# Swaps in a nanobody against 8-oxo-dGTP diphosphatase

Target, 8-oxo-dGTP diphosphatase from a candidate division Zixibacteria bacterium: MKVVAAAILINDGKIFIAKRKLFAEGPEKWEFPNGKMQLGETPEQCLQRAMQEEFRMNIHIGDLYGESSYEYGQGSIKLMAFRVNWEGGDIISSSHDDFKWVDIADLRSFYFAPADMPIVEKLIKEGNGN

Starting nanobody, numbered sequentially along the chain: QVQLQESGGGLVQAGGSLRLSCAASGSNVELFWMGWYRQAPGKQRELVAVISGERTYYADSVKGRFTISRDNAKNTVYLQMDSLRPEDTAVYYCNADLGLLDDAEYWGQGTQVTVSS

In silico complex, binder last:
């Protein structure tokens, strides 16, 4: 079981998303900032580390927003999405080409991986249920 | 282990049609960004089409002529190629990208498409 911890970072009604660096021409691939859990970490420790190391952002980890599990090849993956608050730092990543703060209602206009879509749909449903 | 097997390539006259298939094993194609890329001799590999969920994307050079589709029951992705031109001649590769893990991207071995004038 591999665990990926992802950040649901909402500020002023906009959610933070990142564009993966492309090594070949293709559609822009967007994702929530995330990290792969290392041996000996909790998911929260993983996300804290990844946000600082990959994005140079200090965050406070809040509640688990959602989770999904998937089987692929000979393995499995669990995606754990946490609400987070941005507490400081500059947004810099060598692994991403761009960043955006977007209205939650517009998330479907961005190309997310299928594995991210349950979280995307949950965000849109809850945001539209004002 | 995820494996991708392309089929359906061959020789076709300009203006003709061909359908490529990419049969997947080891995982459901629903979990991936599924794509077709092509590489002509002496050129870099380029994107042709991508399907993710209900969303599709096409390179400008094939838009309106090619259609990507998916049959989840057969765990297979297709590329319908209509109005073929000699510049479509290339090896066509199937690609599967999970998106969550950098090391969960898979490629087929390719199938040759040759369009004669």
């Amino acid at each position: 079981m591999k665990v990926v911890a992802a950040a649901i970072l909402i500020n002023d009604g906009k959610i933070f998303i990142a564009k993966r660096k492309l090594f070949a021409e293709g559609p822009e691939k967007w994702e929530f900032p995330n990290g792969k859990m290392q041996l000996g970490e909790t998911p929260e420790q993983c996300l804290q580390r990844a946000m600082q190391e990959e994005f140079r952002m200090n965050i406070h980890i809040g509640d688990l927003y959602g989770e999904s599990s998937y089987e692929y090849g000979q393995g499995s993956i669990k995606l754990m999405a946490f609400r987070v608050n941005w507490e400081g730092g500059d947004i810099i990543s060598s692994s991403h080409d761009d960043f955006k703060w977007v209205d939650i209602a517009d998330l479907r206009s961005f190309y997310f991986a299928p594995a991210d879509m349950p979280i995307v749909e949950k965000l849109i449903k809850e945001g539209n249920g004002n | 282990q995820v494996q991708l097997q392309e089929s359906g390539g061959g020789l076709v006259q300009a203006g003709g049609s061909l359908r490529l298939s990419c049969a997947a094993s080891g995982s459901n194609v629903e979990l991936f960004w599924m794509g077709w890329y092509r590489q002509a001799p002496g050129k870099q590999r380029e994107l042709v089409a991508v399907i993710s969920g209900e969303r599709t994307y096409y390179a400008d050079s094939v838009k309106g002529r090619f259609t990507i589709s998916r049959d989840n029951a057969k765990n297979t992705v297709y590329l319908q190629m209509d109005s073929l031109r000699p510049e479509d001649t290339a090896v066509y590769y199937c690609n599967a990208d999970l998106g969550l893990l950098d090391d969960a991207e898979y490629w087929g071995q390719g199938t040759q498409v040759t369009v004669s004038s």

All structures and binding effects described here were computed, not measured.

1. Let's talk about p.Leu98Met + p.Tyr106Met, both in the binder's CDR3. Leu98 rested against the target's Tyr72, which Tyr106 only grazed. Predicted binding was essentially unchanged, so the starting design remained the current lead. Met98 reached the target's Tyr70 as well as Tyr72, and Met106 met its Tyr72 and Gly73. Flexible methionines apparently suited this aromatic patch without offering an advantage.

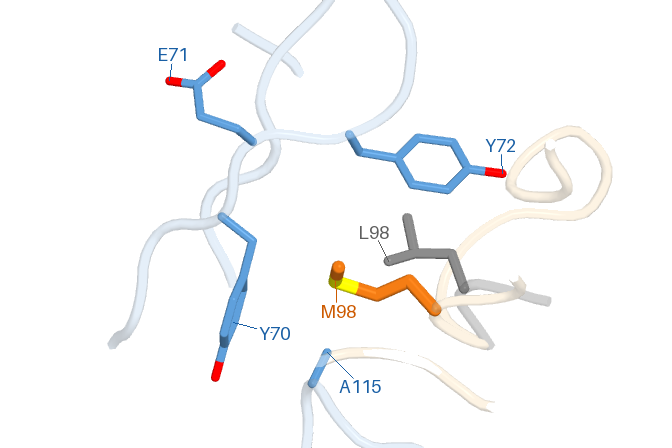
The p.Leu98Met swap near the target's Tyr70 and Tyr72, with the old side chain gray, the new one orange and target residues blue. Here and below, any dashes link polar atoms that lie close in one sampled model; some don't hold up in repeat predictions, and the text doesn't count them.

2. In p.Thr56Met + p.Gly99Pro, CDR2's Thr56 had brushed the target's Tyr111, and the backbone of CDR3's Gly99 had hydrogen-bonded to its Arg20. Applied to this binder, the pair was predicted to be neutral and was not kept. Met56 and Pro99 made backbone hydrogen bonds to the target's Tyr111 and Lys36, respectively, and Pro99 leaned on its Arg20. Losses elsewhere, including binder Asp103's salt bridge to target Lys2, may have offset these gains.

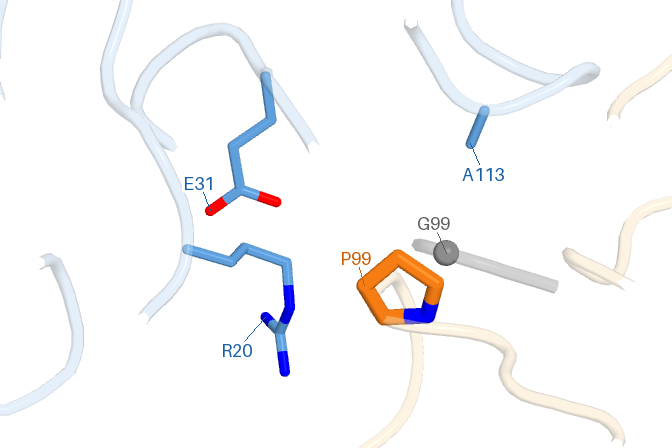
The p.Gly99Pro swap beside the target's Arg20, Glu31 and Ala113.

3. Next came p.Arg55Asn + p.Gly99Asp + p.Asp102Phe + p.Ala104Pro. CDR2's Arg55 had hydrogen-bonded to the target's Arg108 backbone and lain against its Tyr111. In CDR3, Gly99 bonded to target Arg20, while Asp102 skimmed target Arg20 and Lys36, and Ala104 target Tyr72. The variant's predicted engagement faded sharply, and no reliable complex emerged. Shortening Arg55 may have removed an anchor, but the four swaps could not be separated.

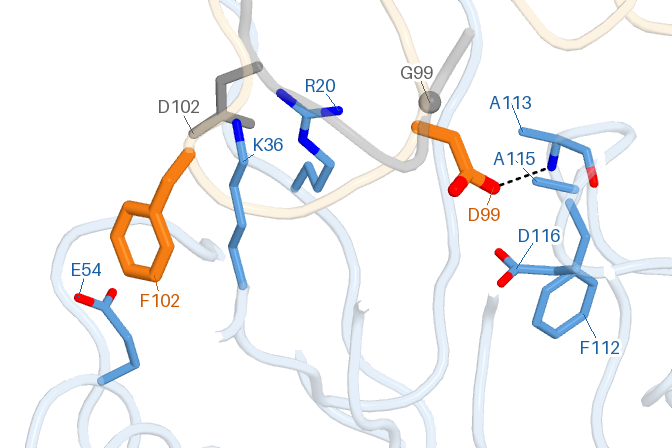
The p.Gly99Asp and p.Asp102Phe swaps near the target's Arg20, Lys36 and Ala113.

4. This trial combined p.Leu31Thr + p.Phe32Gln + p.Thr56Asn + p.Asp97Thr. CDR1's Leu31 had sat against the target's Tyr70, and CDR3's Asp97 had formed salt bridges with its Arg20 and Lys29. Phe32 lightly touched target Tyr72 and Pro114, and Thr56 target Tyr111. The predicted verdict: a much worse binder, with no dependable placement. Making CDR1 more polar while removing a paired charge plausibly weakened separate parts of the interface.

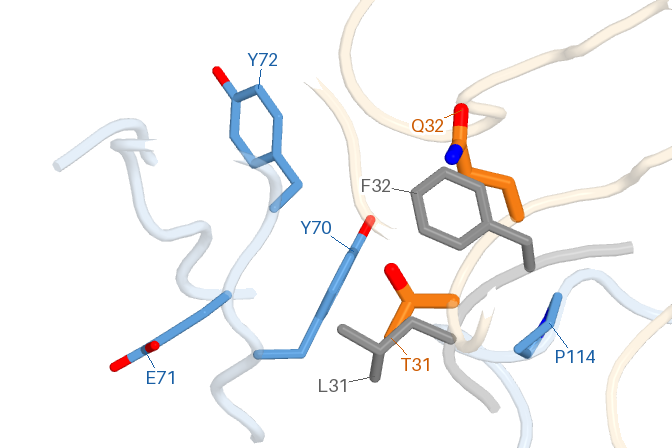
The p.Leu31Thr and p.Phe32Gln swaps near the target's Tyr70, Tyr72 and Pro114.

5. Consider p.Phe32Val + p.Thr56Tyr + p.Leu100Val + p.Tyr106Leu. CDR3's Leu100 had nestled among the target's Ile77, Leu79 and Ala115, while the other three made only glancing contacts. The set was predicted to hurt binding badly, and the nanobody could not be placed with confidence. Valine is shorter than leucine and branches nearer the backbone, so it may have filled that hydrophobic site poorly, though any of the swaps could have contributed.

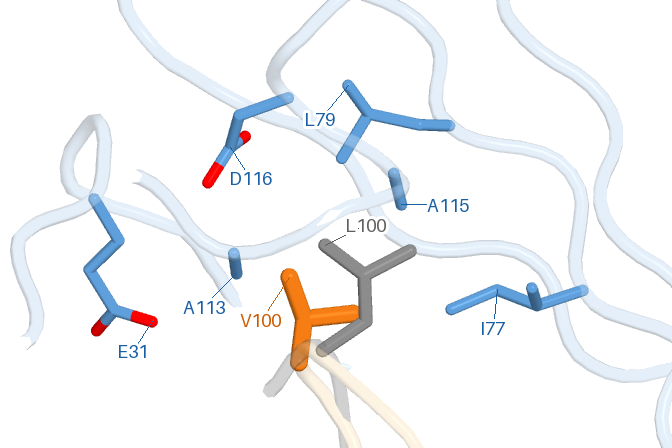
The p.Leu100Val swap near the target's Ile77, Leu79 and Ala115.

6. With p.Tyr57Trp + p.Gly99Trp, the changes fell on CDR2's Tyr57, which had rested on the target's Pro27, and Gly99, the backbone partner of target Arg20. The pair was predicted to benefit binding and became the current lead. Trp57 spread across the target's Glu25, Gly26, Pro27 and Tyr111. Trp99 lay against its Arg20, Lys29, Phe112 and Ala113, taking over the Phe112 and Ala113 contacts from binder Trp33. A broad ring probably filled space that glycine had left empty, although neither swap was tested alone.

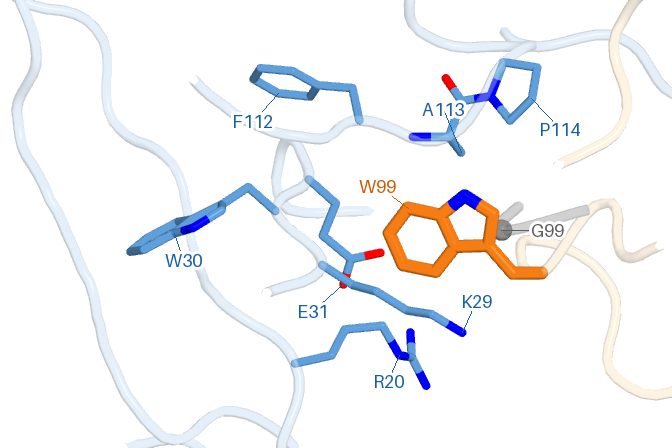
The p.Gly99Trp swap among the target's Arg20, Lys29, Phe112 and Ala113.

7. The swaps p.Thr56Val + p.Ala59Pro both lay in CDR2. In the current lead, Thr56's backbone hydrogen-bonded to the target's Tyr111, and Ala59 just reached its Glu25. The variant's predicted engagement held steady, and the current lead stayed. Val56 preserved the bond and Pro59 remained peripheral. A bond made through the backbone presumably had little need for threonine's hydroxyl.

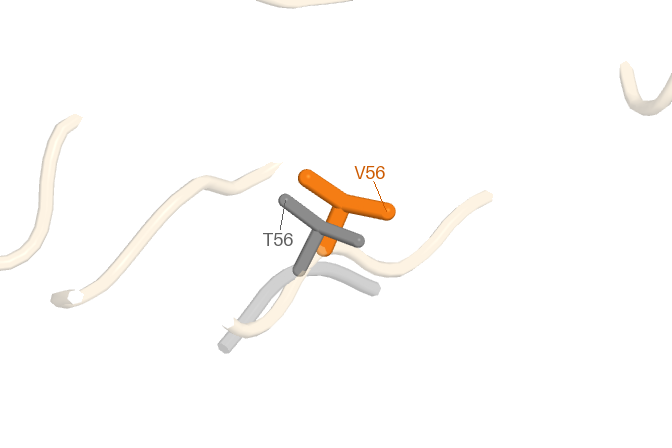
The p.Thr56Val swap, with no target residue close enough to be drawn.

8. The set p.Glu30Asp + p.Arg55Glu + p.Asp97Glu + p.Tyr106Arg altered all three CDRs. Glu30 had no stable partner, Arg55 held the target's Arg108 backbone and Tyr111, Asp97 grazed its Lys29, and Tyr106 hydrogen-bonded to its Gln74. The predicted verdict: far weaker binding, without a trustworthy bound arrangement. Glutamate cannot donate a hydrogen bond to a backbone carbonyl as arginine can, which offers one possible explanation among several.

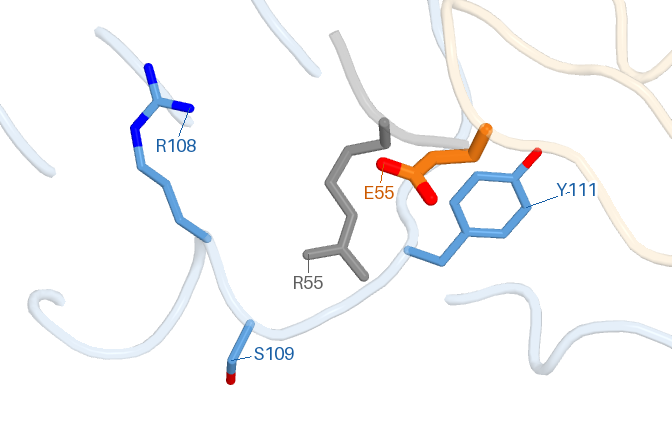
The p.Arg55Glu swap near the target's Arg108, Ser109 and Tyr111.

9. Take p.Ser52Arg + p.Leu100His. CDR2's Ser52 had skirted the target's Phe112 and Pro114. Leu100 touched its Ile77, Ala113 and Ala115, with a backbone hydrogen bond to its Lys36. The pair was predicted to hurt binding severely. Yet Arg52 reached the target's Pro114 and Met117, and His100 kept leucine's partners while adding target Leu79 and a hydrogen bond to Asp116. The contacts did not explain the loss, though burying polar groups against hydrophobic surface may have been costly.

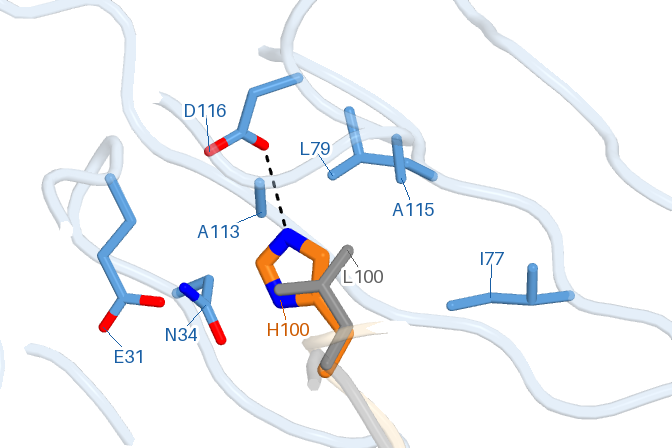
The p.Leu100His swap near the target's Ile77, Leu79, Ala113 and Asp116.

10. In p.Phe32Lys + p.Leu100Lys, Phe32 had lain against the target's Tyr72, and Leu100 against its Ile77, Ala113 and Ala115. Applied to the current lead, the swaps were predicted to be strongly detrimental, leaving no credible docking. Both put a positive charge where a hydrophobic side chain had met the target, and stripping water from those charges would probably be expensive.

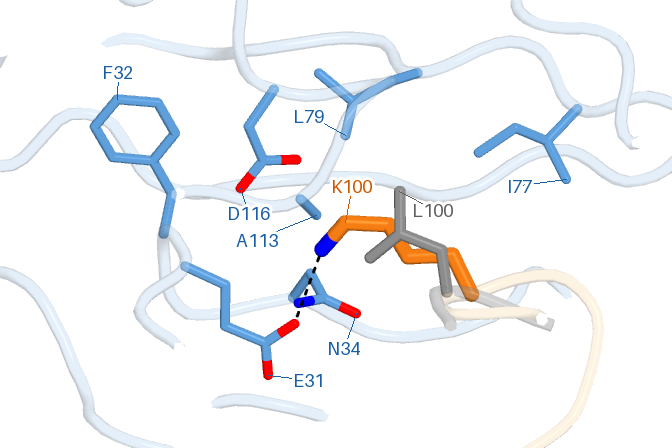
The p.Leu100Lys swap near the target's Ile77, Leu79, Ala113 and Asp116.

11. Then came p.Ser52Ala + p.Gly53Asn + p.Leu98Phe + p.Ala104Leu. In CDR2, Ser52 had brushed the target's Phe112 and Pro114, and Gly53 had no lasting contact. In CDR3, Leu98 touched target Tyr70 and Tyr72, and Ala104 target Tyr72. Predicted engagement intensified, making this variant the current lead. Ala52 and Asn53 both settled against the target's Pro114. Phe98 met its Tyr70, Ile77 and Ala115, while Leu104 spanned its Tyr72 and Ile77. Fuller coverage of these nonpolar surfaces likely helped, though the credit belonged to the group.

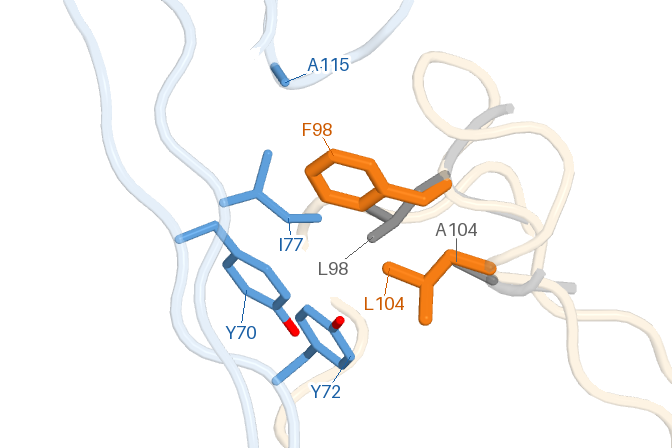
The p.Leu98Phe and p.Ala104Leu swaps beside the target's Tyr70, Tyr72, Ile77 and Ala115.

12. The swaps p.Gly26Thr + p.Ser27Asn + p.Leu31Ile + p.Phe32Ile reworked CDR1. Gly26 had grazed the target's Gly73, and Ser27 had hydrogen-bonded to its Tyr70 and touched its Tyr72. Leu31 and Phe32 both met target Tyr70, with Leu31 also reaching Pro114. The predicted verdict: a much poorer binder. Thr26 bonded to the target's Gly73 backbone, but Asn27 lost serine's contacts, Ile31 held only target Tyr70, and Ile32 retained just a faint touch on target Pro114. The reshaped loop probably fitted less snugly.

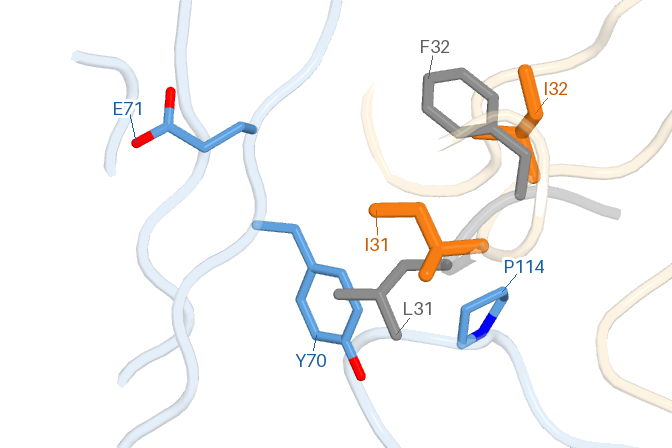
The p.Leu31Ile and p.Phe32Ile swaps near the target's Tyr70, Glu71 and Pro114.

13. Let's turn to p.Arg55Ile + p.Phe98Tyr + p.Trp99Val + p.Leu100Ile. Arg55 had held the target's Arg108 backbone and Tyr111, and Phe98 its Tyr70, Ile77 and Ala115. Trp99 covered target Lys29, Trp30 and Tyr111 through Ala113, while Leu100 met target Ala113 and Asp116. The set was predicted to hurt binding and was dropped. Tyr98 kept the same partners, and Ile100 traded target Asp116 for Val4. Ile55 lost the hydrogen bond and Val99 reached only target Lys29 and Ala113, the likeliest costs.

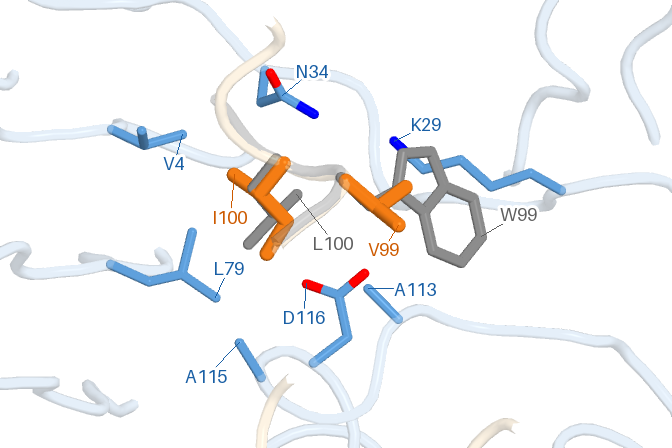
The p.Leu100Ile and p.Trp99Val swaps near the target's Val4, Lys29 and Ala113.

14. In p.Ser27Gln + p.Asn28Tyr + p.Leu101Ile + p.Asp102Tyr, Ser27 and the Asn28 backbone had hydrogen-bonded to the target's Tyr70. CDR3's Leu101 had sat among its Lys2, Val4, Lys36 and Ile77, with Asp102 skimming Lys36. The combination was predicted to be highly detrimental, and no convincing complex formed. Bulkier residues may have crowded CDR1, or isoleucine's branching may have suited the Leu101 site poorly.

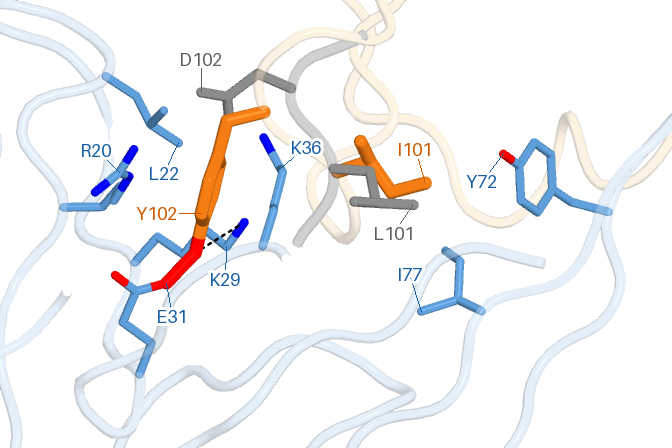
The p.Leu101Ile and p.Asp102Tyr swaps near the target's Arg20, Lys36 and Ile77.

15. The pair p.Ser27Val + p.Trp99Tyr replaced a serine touching the target's Tyr70 and Tyr72 and a tryptophan spanning its Lys29, Trp30 and Tyr111 through Ala113. Predicted engagement stayed about level, so the current lead stood. Val27 made no persistent contact, while Tyr99 lay against the target's Arg20, Lys29 and Ala113. This suggested that Ser27's contacts were dispensable here and that another aromatic ring could serve at position 99.

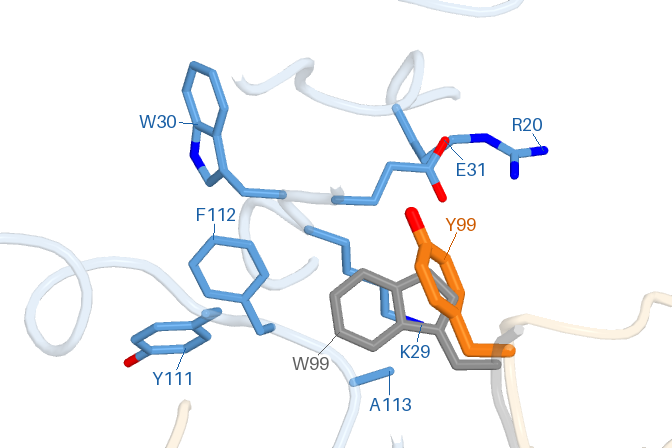
The p.Trp99Tyr swap near the target's Arg20, Lys29 and Ala113.

16. With p.Gly26Pro + p.Trp57Tyr, CDR2 regained its original tyrosine. Binder Gly26 had only grazed the target's Gly73, while Trp57 had covered target Glu25, Gly26 and Pro27. The predicted verdict: a much better binder, which became the current lead. Pro26 pressed against the target's Gly73, binder Ser27 hydrogen-bonded to that residue's backbone, and Tyr57 retained tryptophan's partners. Proline may have stiffened CDR1 in a useful shape, though its share was not isolated. Tryptophan was evidently unnecessary at position 57.

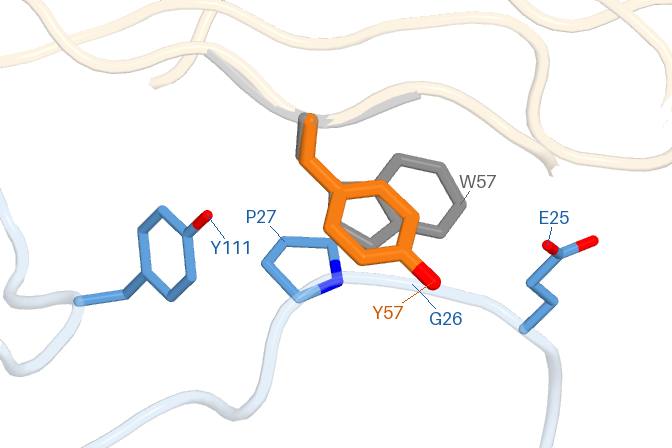
The p.Trp57Tyr swap beside the target's Glu25, Gly26 and Pro27.

17. Consider p.Glu30Ile + p.Asn53Leu. CDR1's Glu30 had brushed the target's Pro114, while Asn53 had hydrogen-bonded to its Phe112 backbone and touched its Pro114 and Met117. The pair was predicted to hurt binding greatly. Ile30 found the target's Tyr72, but Leu53 kept only Pro114, and binder Pro26 and Tyr57 lost target Gly73 and Glu25, respectively. Leucine resembles asparagine in size but lacks its amide, so the missing hydrogen bond may have mattered.

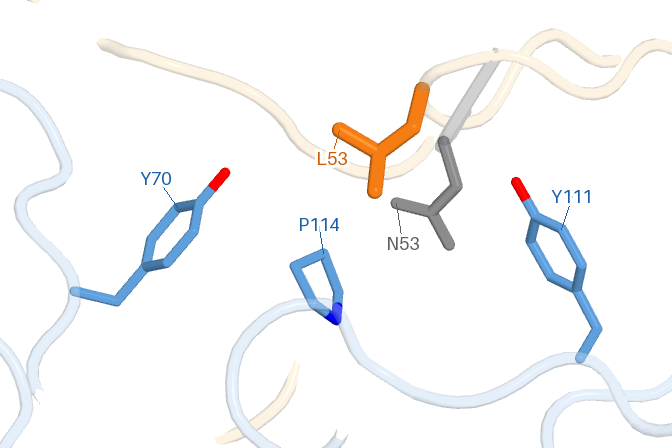
The p.Asn53Leu swap near the target's Tyr70, Tyr111 and Pro114, with the old binder laid onto the new pose.

18. In p.Phe32Tyr + p.Leu104Phe, Phe32 had lightly touched the target's Pro114, and Leu104 had bridged its Tyr72 and Ile77. Applied to the current lead, the pair was predicted to be markedly detrimental. Tyr32 made only glancing contacts, and Phe104 exchanged target Ile77 for Lys2. Binder Pro26, Val50 and Trp99 lost their contacts with target Gly73, Pro27 and Tyr111, respectively. Despite some gains elsewhere, the added bulk may have nudged the nanobody out of its fit.

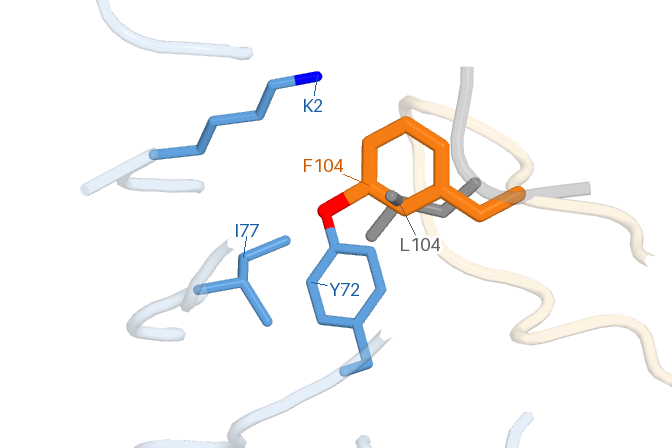
The p.Leu104Phe swap near the target's Lys2, Tyr72 and Ile77.

The best design came from trial 16 and carried p.Gly26Pro + p.Ser52Ala + p.Gly53Asn + p.Leu98Phe + p.Gly99Trp + p.Ala104Leu. It was predicted to bind far better than the starting nanobody, with a confidently modelled interface.

Final sequence: QVQLQESGGGLVQAGGSLRLSCAASPSNVELFWMGWYRQAPGKQRELVAVIANERTYYADSVKGRFTISRDNAKNTVYLQMDSLRPEDTAVYYCNADFWLLDDLEYWGQGTQVTVSS

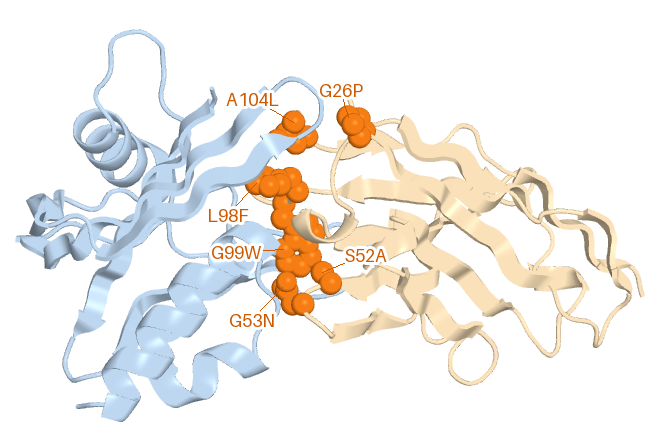
The whole final complex, with the target pale blue, the binder pale orange and side chains that differ from the start as orange spheres.

Against this target, the predictions favored a largely hydrophobic CDR3. Phe98 and Leu104 covered the surface around the target's Ile77, Leu100 met its Ala113, and Leu101 sat among its Val4, Ile77 and nearby lysines. Position 99 suited an aromatic ring, tryptophan or tyrosine, beside target Lys29 and Ala113. Acidic Asp97 and Asp103 paired with target Lys29 and Lys2.

In CDR2, the predictions favored a small residue at 52, hydrogen-bond donors Asn53 and Arg55 facing the target's backbone at Phe112, Arg108 and Phe110, and Tyr57 against its Glu25–Pro27 loop. In CDR1, they favored Pro26 by target Gly73, Leu31 on target Tyr70, and Trp33 against target Tyr111 and Pro114.

The predictions disfavored sets of swaps that replaced binder Phe32, Arg55 or Leu100, removed the amide at 53, or enlarged Leu104. Because swaps always came in groups, these cautions remained inferences. Added contacts alone did not ensure better predicted binding, particularly when they put polar or charged groups against hydrophobic surface.